Designing a minibinder against cyclic pyranopterin monophosphate synthase

The surface we are covering today is mostly one helical face of a bacterial enzyme, cyclic pyranopterin monophosphate synthase. Alanine, valine and isoleucine side chains run along it, with charged and polar residues around them.

Here is the target: MTTNTASNEAQTSEKAPELSHLNQQGEANMVDVTEKAMTSRTATAQGYIKMNRATFELITTGKHKKGDVFAVARIAGIQAAKKCSDLIPLCHPLMLSKVQVDFTLDSENSQVQVNSLCRLTGQTGVEMEALTAVSIACLTLFDMCKAADPAMMIHGIEVLTKEGGKSGHWQSPST

And here is our starting binder, 78 residues long: MNYLADLPEEQREKLREVVFRILDGYDEDDQEDIARILKNPKLAKWLARQFADFIEELGVTDEQFSAAMKQALDEIAQ

Here is the predicted structure of the unmutated complex.
Amino acid sequence: MTTNTASNEAQTSEKAPELSHLNQQGEANMVDVTEKAMTSRTATAQGYIKMNRATFELITTGKHKKGDVFAVARIAGIQAAKKCSDLIPLCHPLMLSKVQVDFTLDSENSQVQVNSLCRLTGQTGVEMEALTAVSIACLTLFDMCKAADPAMMIHGIEVLTKEGGKSGHWQSPST
Amino acid sequence: MNYLADLPEEQREKLREVVFRILDGYDEDDQEDIARILKNPKLAKWLARQFADFIEELGVTDEQFSAAMKQALDEIAQ
């Protein structure tokens, strides 16, 4: 019979990686931010929607009120960021002070680059909100254009930068 | 045609207050996009559905909500 005092079964004075949204029993859990400082926090994200040449030209030439397509996608992305905690079960509800969604046309590759920025003063980062904005903007573009190109591809959705909080500045290696 | 005329004054004021609070969450370029969306009836209905909880709480129709938002955007543009 062993009577180890078992003072440190999983002691780590080193930073051991672990999933932040799981408790010690491996059950889903929302991260506790009660004691984190209220700071300015910003995140940016990016994604792409690639389409055939004909569809790309259709939405970028202006012959069919192309501004309406991007206006709808922009507003949909902004609304999605504000509703992120309704969609992602363990995200905190947040009052964003800024949400921005912008489009860059990549004519060479017949694709639209979608960029988002989210900002608040608060206790948690906003990278999930930035990702959600990009994702829904891309899905909205897909939905509005799918009759012309059902084979469009949404790709390259990623966080680009984070600012604020304990880490200061973080930037994706892909940048 | 004037969907707001049928609302009691108190309800109209609550609707207006909610609409301005919503619009404060958008900067000027985004407000212009919203105004463009509201010109198309199908897109206006979609936009109203994004605020269905407010519409239900206020006890107004989608059309009354959209009309209030359009009126507020016109006021902001002046």
């Amino acid at each position: 019979m062993t009577t180890n005092t078992a003072s440190n079964e999983a002691q780590t004075s080193e930073k051991a990686p672990e999933l932040s949204h799981l408790n010690q029993q491996g059950e889903a859990n929302m991260v506790d931010v009660t004691e984190k400082a209220m700071t300015s926090r910003t995140a940016t994200a990016q994604g792409y929607i690639k389409m055939n040449r004909a569809t790309f030209e259709l939405i970028t030439t202006g012959k069919h009120k192309k501004g309406d397509v991007f206006a709808v996608a922009r507003i949909a992305g902004i609304q999605a960021a504000k509703k992120c905690s309704d969609l992602i079960p363990l995200c905190h509800p947040l009052m964003l002070s800024k949400v921005q969604v912008d489009f860059t046309l990549d004519s060479e590759n017949s694709q639209v680059q979608v960029n988002s920025l989210c900002r608040l003063t608060g206790q948690t980062g906003v990278e999930m909100e930035a990702l959600t904005a990009v994702s829904i903007a891309c899905l909205t573009l897909f939905d509005m254009c799918k009759a012309a190109d059902p084979a469009m591809m949404i790709h390259g959705i990623e966080v680009l930068t984070k600012e604020g909080g304990k880490s200061g500045h973080w930037q994706s290696p892909s940048t | 045609m004037n969907y707001l005329a049928d609302l009691p004054e108190e309800q109209r004021e609550k609707l207006r207050e909610v609409v301005f609070r919503i619009l404060d969450g958008y900067d000027e370029d985004d407000q212009e996009d919203i105004a463009r969306i509201l010109k198309n009836p199908k897109l206006a209905k979609w936009l109203a559905r994004q605020f269905a909880d407010f519409i239900e709480e206020l006890g107004v129709t989608d059309e009354q909500f959209s009309a209030a938002m359009k009126q507020a955007l016109d006021e902001i543009a002046q």

Every structure and every verdict on binding here comes from computation, and none has been checked by experiment.

On the target, the nonpolar stretch is A71, V72, I75, A76 and I78, bordered by D68, R74, Q79, K82 and K83. The binder meets it with its second and third helices and the loop leading into the second. Each mutant is made from the best design so far, which we call the template, and is compared with it.

1. We begin with G25I/Q50E. The binder's G25, at the end of helix 1, makes a backbone hydrogen bond to the target's K82, and Q50, in helix 3, makes one to K83. When we assess the pair, it is predicted to underperform the template. The mutant cannot be placed on the target with any confidence. A branched isoleucine may not tolerate the backbone shape that glycine allows, but with both changes made together we cannot assign the blame.

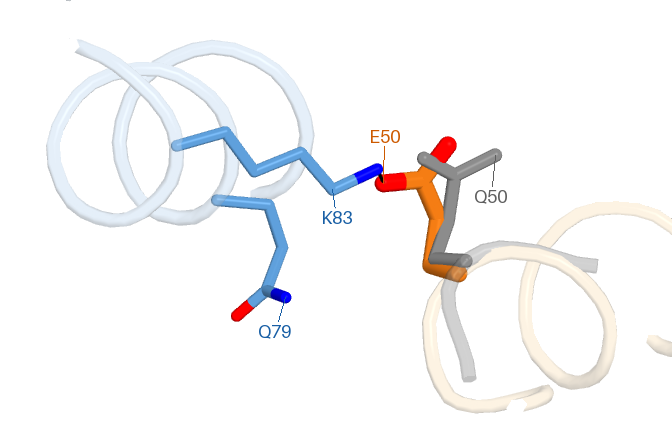
The binder's Q50E near the target's Q79 and K83, with the old side chain gray, the new one orange and target residues blue. Only one of the repeated predictions is pictured each time, with dashes for its possible hydrogen bonds; the description keeps to bonds found in a majority of the models.

2. Now Q50F alone puts an aromatic ring on the residue that hydrogen bonds to K83. This renders the binder less potent in the prediction. The backbone bond survives, the ring lies against the target's A76 and Q79, and the binder's I37 picks up A71. The added contacts do not explain the loss, though this polar edge may simply suit a glutamine better.

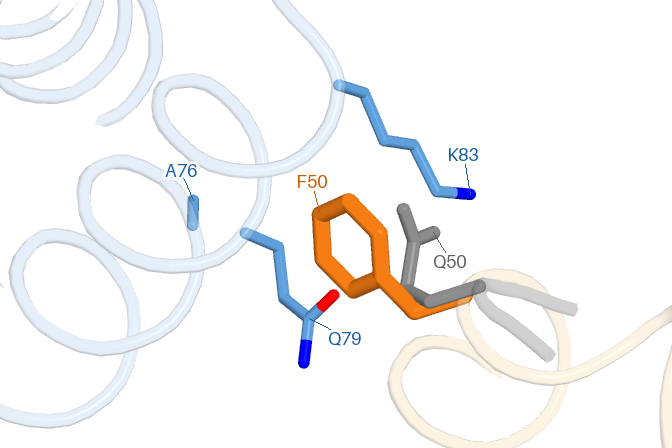
Q50F with the target's A76, Q79 and K83.

3. Next comes W46L, in helix 3, where the tryptophan covers the target's I75 and A76. Grafting it onto the template loosens the predicted grip. The leucine only grazes the target's M144. Elsewhere, the binder's L47 reaches I75, I37 reaches A71 and L43 reaches D68, but D33 and I37 lose I75, and D30 loses I78. Leucine is probably too small to replace the broad indole, and the interface shifts around the gap.

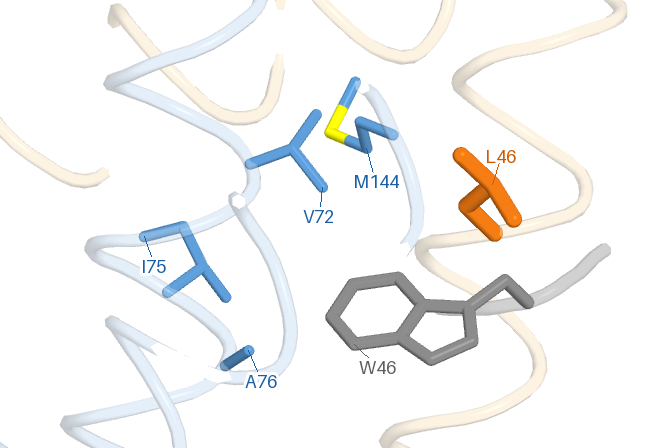
W46L with the target's V72, I75, A76 and M144.

4. Take M1P/Y26F. The binder's M1 has no lasting contact with the target, while Y26, in the loop, rests on I75 and I78 and hydrogen bonds to Q79. The calculation flags this mutant as probably tighter, and it becomes the template. P1 also stays off the target, and F26 keeps only I78. Shedding a hydroxyl beside nonpolar side chains might help, but the contacts show no gain, and neither change is tested alone.

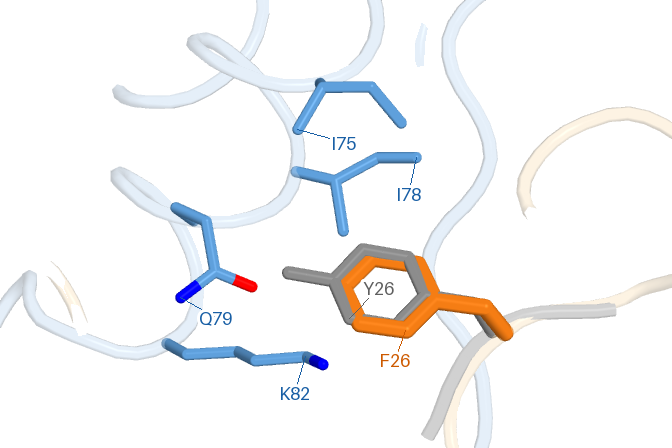
Y26F with the target's I75, I78, Q79 and K82.

5. We turn to helix 2 with R36E/I37L. The binder's R36, which began in a salt bridge with D68, now only brushes the target's G67 and A71, and I37 sits on V72 and I75. Predicted affinity is essentially unaltered, so we keep the template. E36 makes no persistent contact, and L37 covers V72 and I75 and adds A71. It seems the arginine contributes little here and leucine can stand in for isoleucine, although opposing effects could be cancelling.

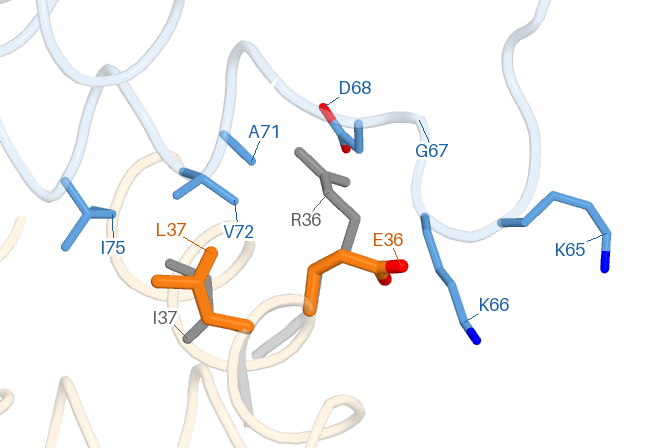
R36E/I37L with target residues including D68, A71, V72 and I75.

6. In K39E/L43A, the binder's K39, in helix 2, has no regular partner on the target, and L43, in helix 3, leans on V72. The pair is predicted to hurt binding. E39 finds no partner either, A43 hardly reaches V72, and I37 gains A71. The likeliest cause is the lost nonpolar bulk over V72, but we cannot exclude the charge reversal.

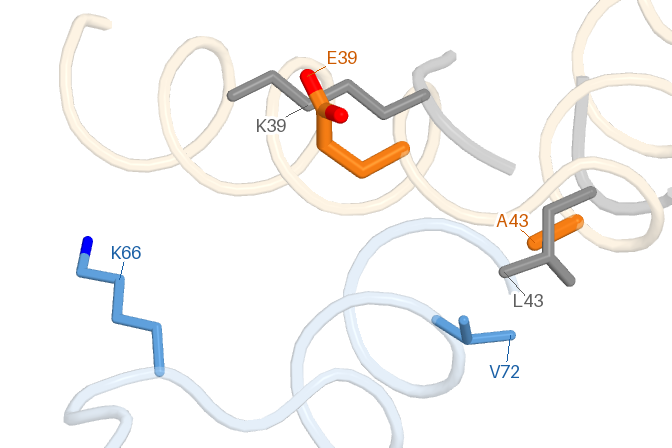
K39E/L43A with the target's K66 and V72.

7. Further along helix 3 is E57A, at a glutamate that makes no sustained contact with the target. On assessment, this mutant is expected to perform like the template, which stays as it is. The alanine is also clear of the target, so presumably the interface has little use for either side chain.

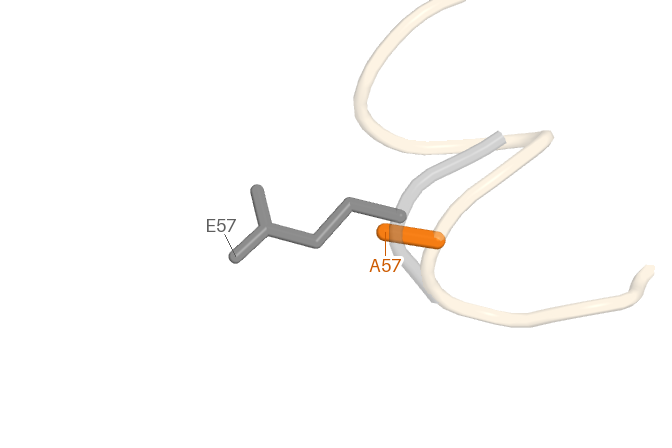
E57A, with no target residue near enough to be drawn.

8. Back in the loop, F26M replaces the ring that rests on the target's I78 with a flexible chain. That makes the binder far less potent in the model. No reliable bound arrangement emerges. Methionine is nonpolar too, so the inference is that shape matters: a rigid ring, whether tyrosine or phenylalanine, may hold this loop in position.

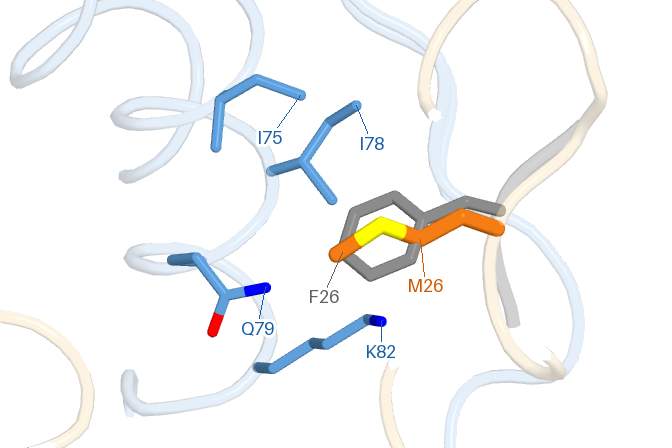
F26M with the target's I75, I78, Q79 and K82.

9. F51M makes the same exchange in helix 3, where the phenylalanine just skims the target's Q79. Adding it to the template loosens the modelled grip drastically. Again we have no trustworthy picture of the complex. So faint a contact hardly accounts for this, and I suspect the ring supports the binder's own fold.

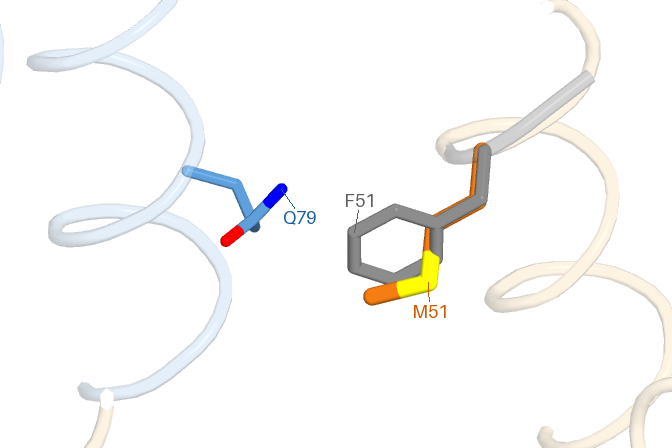
F51M laid onto the template's pose, beside the target's Q79.

10. Now consider D33E, in helix 2. The aspartate lies against the target's A71 and I75 and forms a salt bridge with R74. We flag the mutant as probably looser in the prediction. E33 keeps A71 and the salt bridge but leaves I75. The binder's I37 and W46 lose I75 as well, and Q50 loses its bond to K83, while G25, I37 and L43 gain K82, A71 and D68, respectively. The longer side chain appears to nudge the binder off I75.

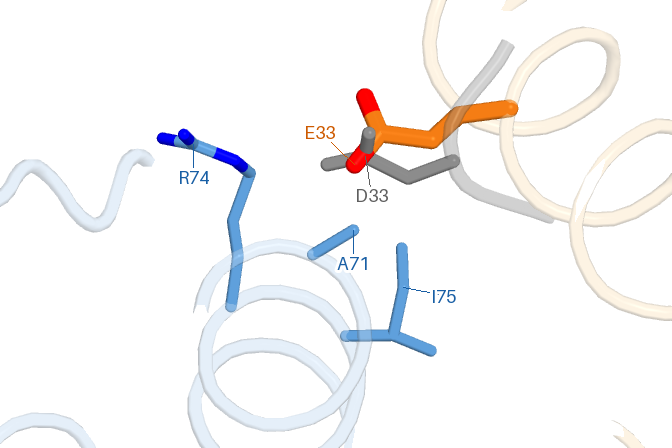
D33E with the target's A71, R74 and I75.

11. One turn along, R36I replaces the arginine that lightly touches the target's G67 and A71. Predicted affinity improves, and this is our new template. The isoleucine settles against D68 and A71. A compact nonpolar side chain plausibly covers this spot better than a long, mobile, charged one. That also fits the earlier glutamate, which made no lasting contact here.

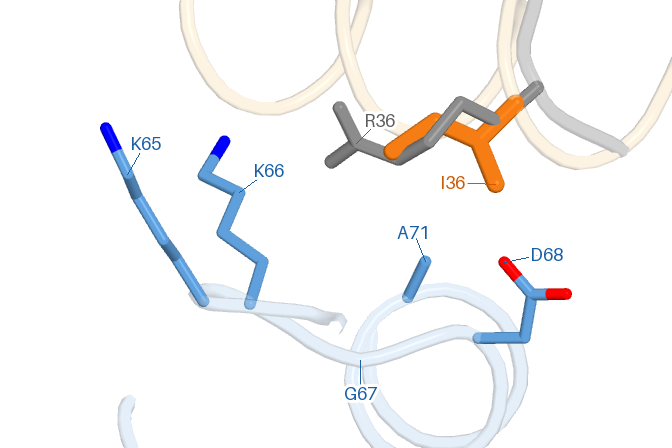
R36I with target residues including G67, D68 and A71.

12. With I36 in place, we try E32D/D33E. The binder's E32, in helix 2, has no stable contact, and D33 still meets A71, I75 and R74. These changes are predicted to hurt binding badly. The model offers no dependable placement on the target. D33E was already unfavorable alone, and aspartate at 32 may weaken the helix, but we cannot separate their shares on this template.

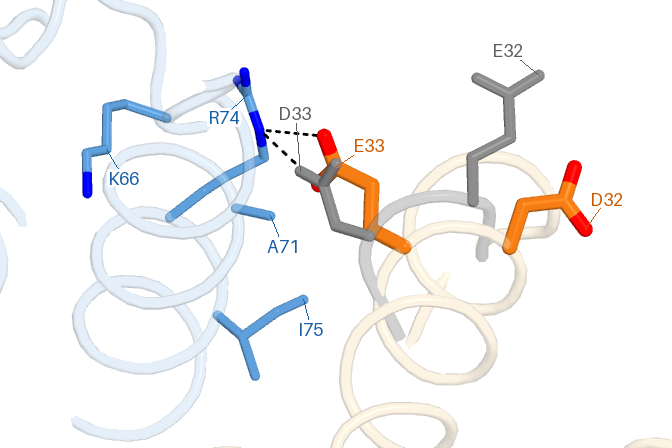
E32D/D33E with the target's K66, A71, R74 and I75.

13. D33A shortens that same aspartate, which touches A71 and I75, and removes the charge that pairs with R74. Assessed by computation, the mutant outperforms the template and takes its place. A33 keeps A71 and I75 with no salt bridge. A small, helix-friendly side chain probably fits this close approach, and it spares the cost of stripping water from a carboxylate beside nonpolar residues.

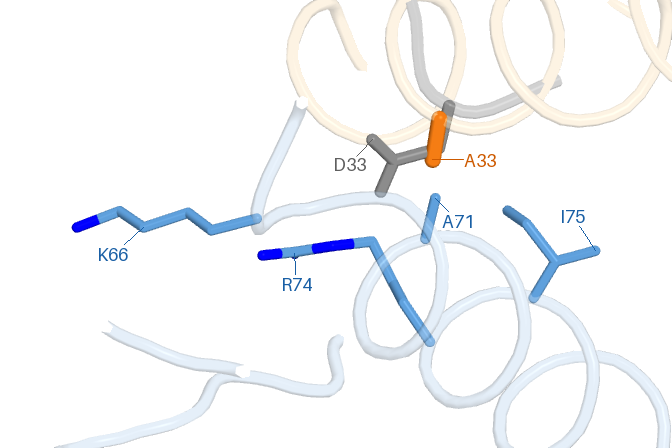
D33A with the target's K66, A71, R74 and I75.

14. A33E then puts a long acidic side chain where the alanine nestles against A71 and I75. It leaves the binder much less potent, as modelled. E33 touches A71 and makes a salt bridge with R74, but gives up I75, and the binder's I36 loses D68 and A71. F26 gains I78 and Q79, and Q50 a backbone bond to K83, evidently without making up for it. As before, the salt bridge seems to come at the expense of close packing.

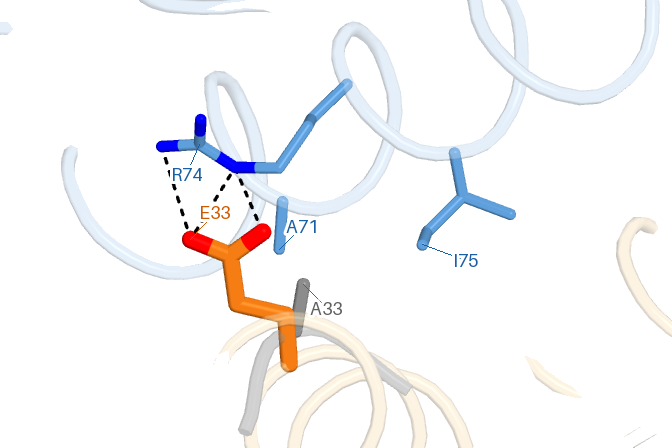
A33E with the target's A71, R74 and I75.

15. L43I moves the branch point of the helix 3 leucine that sits on the target's V72. Grafted onto the template, it weakens the predicted grip severely. I43 still touches V72, and I37 gains A71, so the contacts leave the drop unexplained. Branching next to the backbone may strain the helix or fit poorly against its neighbors.

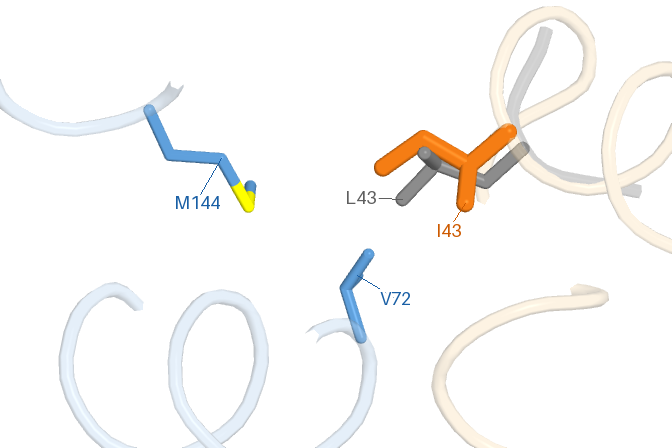
L43I with the target's V72 and M144.

The best design, then, is mutant 13, which carries M1P/Y26F/D33A/R36I. It is predicted to bind far better than the start, and its interface is modelled with confidence.

Its sequence is: PNYLADLPEEQREKLREVVFRILDGFDEDDQEAIAIILKNPKLAKWLARQFADFIEELGVTDEQFSAAMKQALDEIAQ

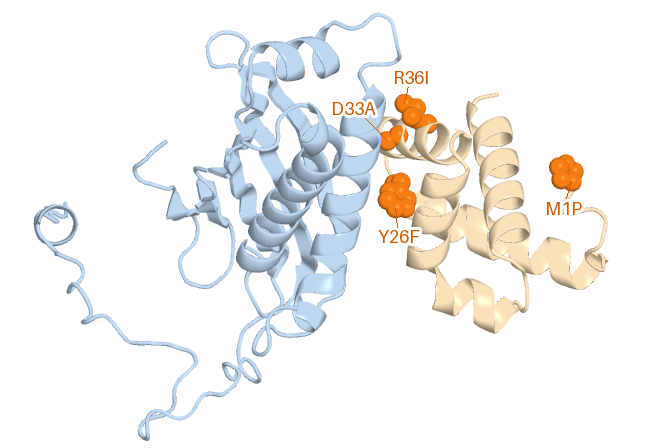
The whole final complex, with the target pale blue, the binder pale orange and the side chains that differ from the start as orange spheres.

So what does this target want? The predictions favor close nonpolar coverage of its A71, V72, I75 and A76. On the binder's helix 2, that means a small alanine at 33, a compact isoleucine at 36, and aliphatic side chains at 34 and 37. On helix 3, it means leucine at 43 over V72 and tryptophan at 46 over I75 and A76. Polar contacts sit at the edges, where the binder's D30 now pairs with R74, and Q50 rests on Q79 and hydrogen bonds to K83.

The predictions also favor keeping aromatic rings at 26 and 51, even though neither holds a steady target contact in the final model. They argue against methionine at those positions, against shrinking 46, against isoleucine or probably alanine at 43, and against phenylalanine at 50. And they consistently disfavor glutamate at 33, even when it makes a salt bridge with the target's R74.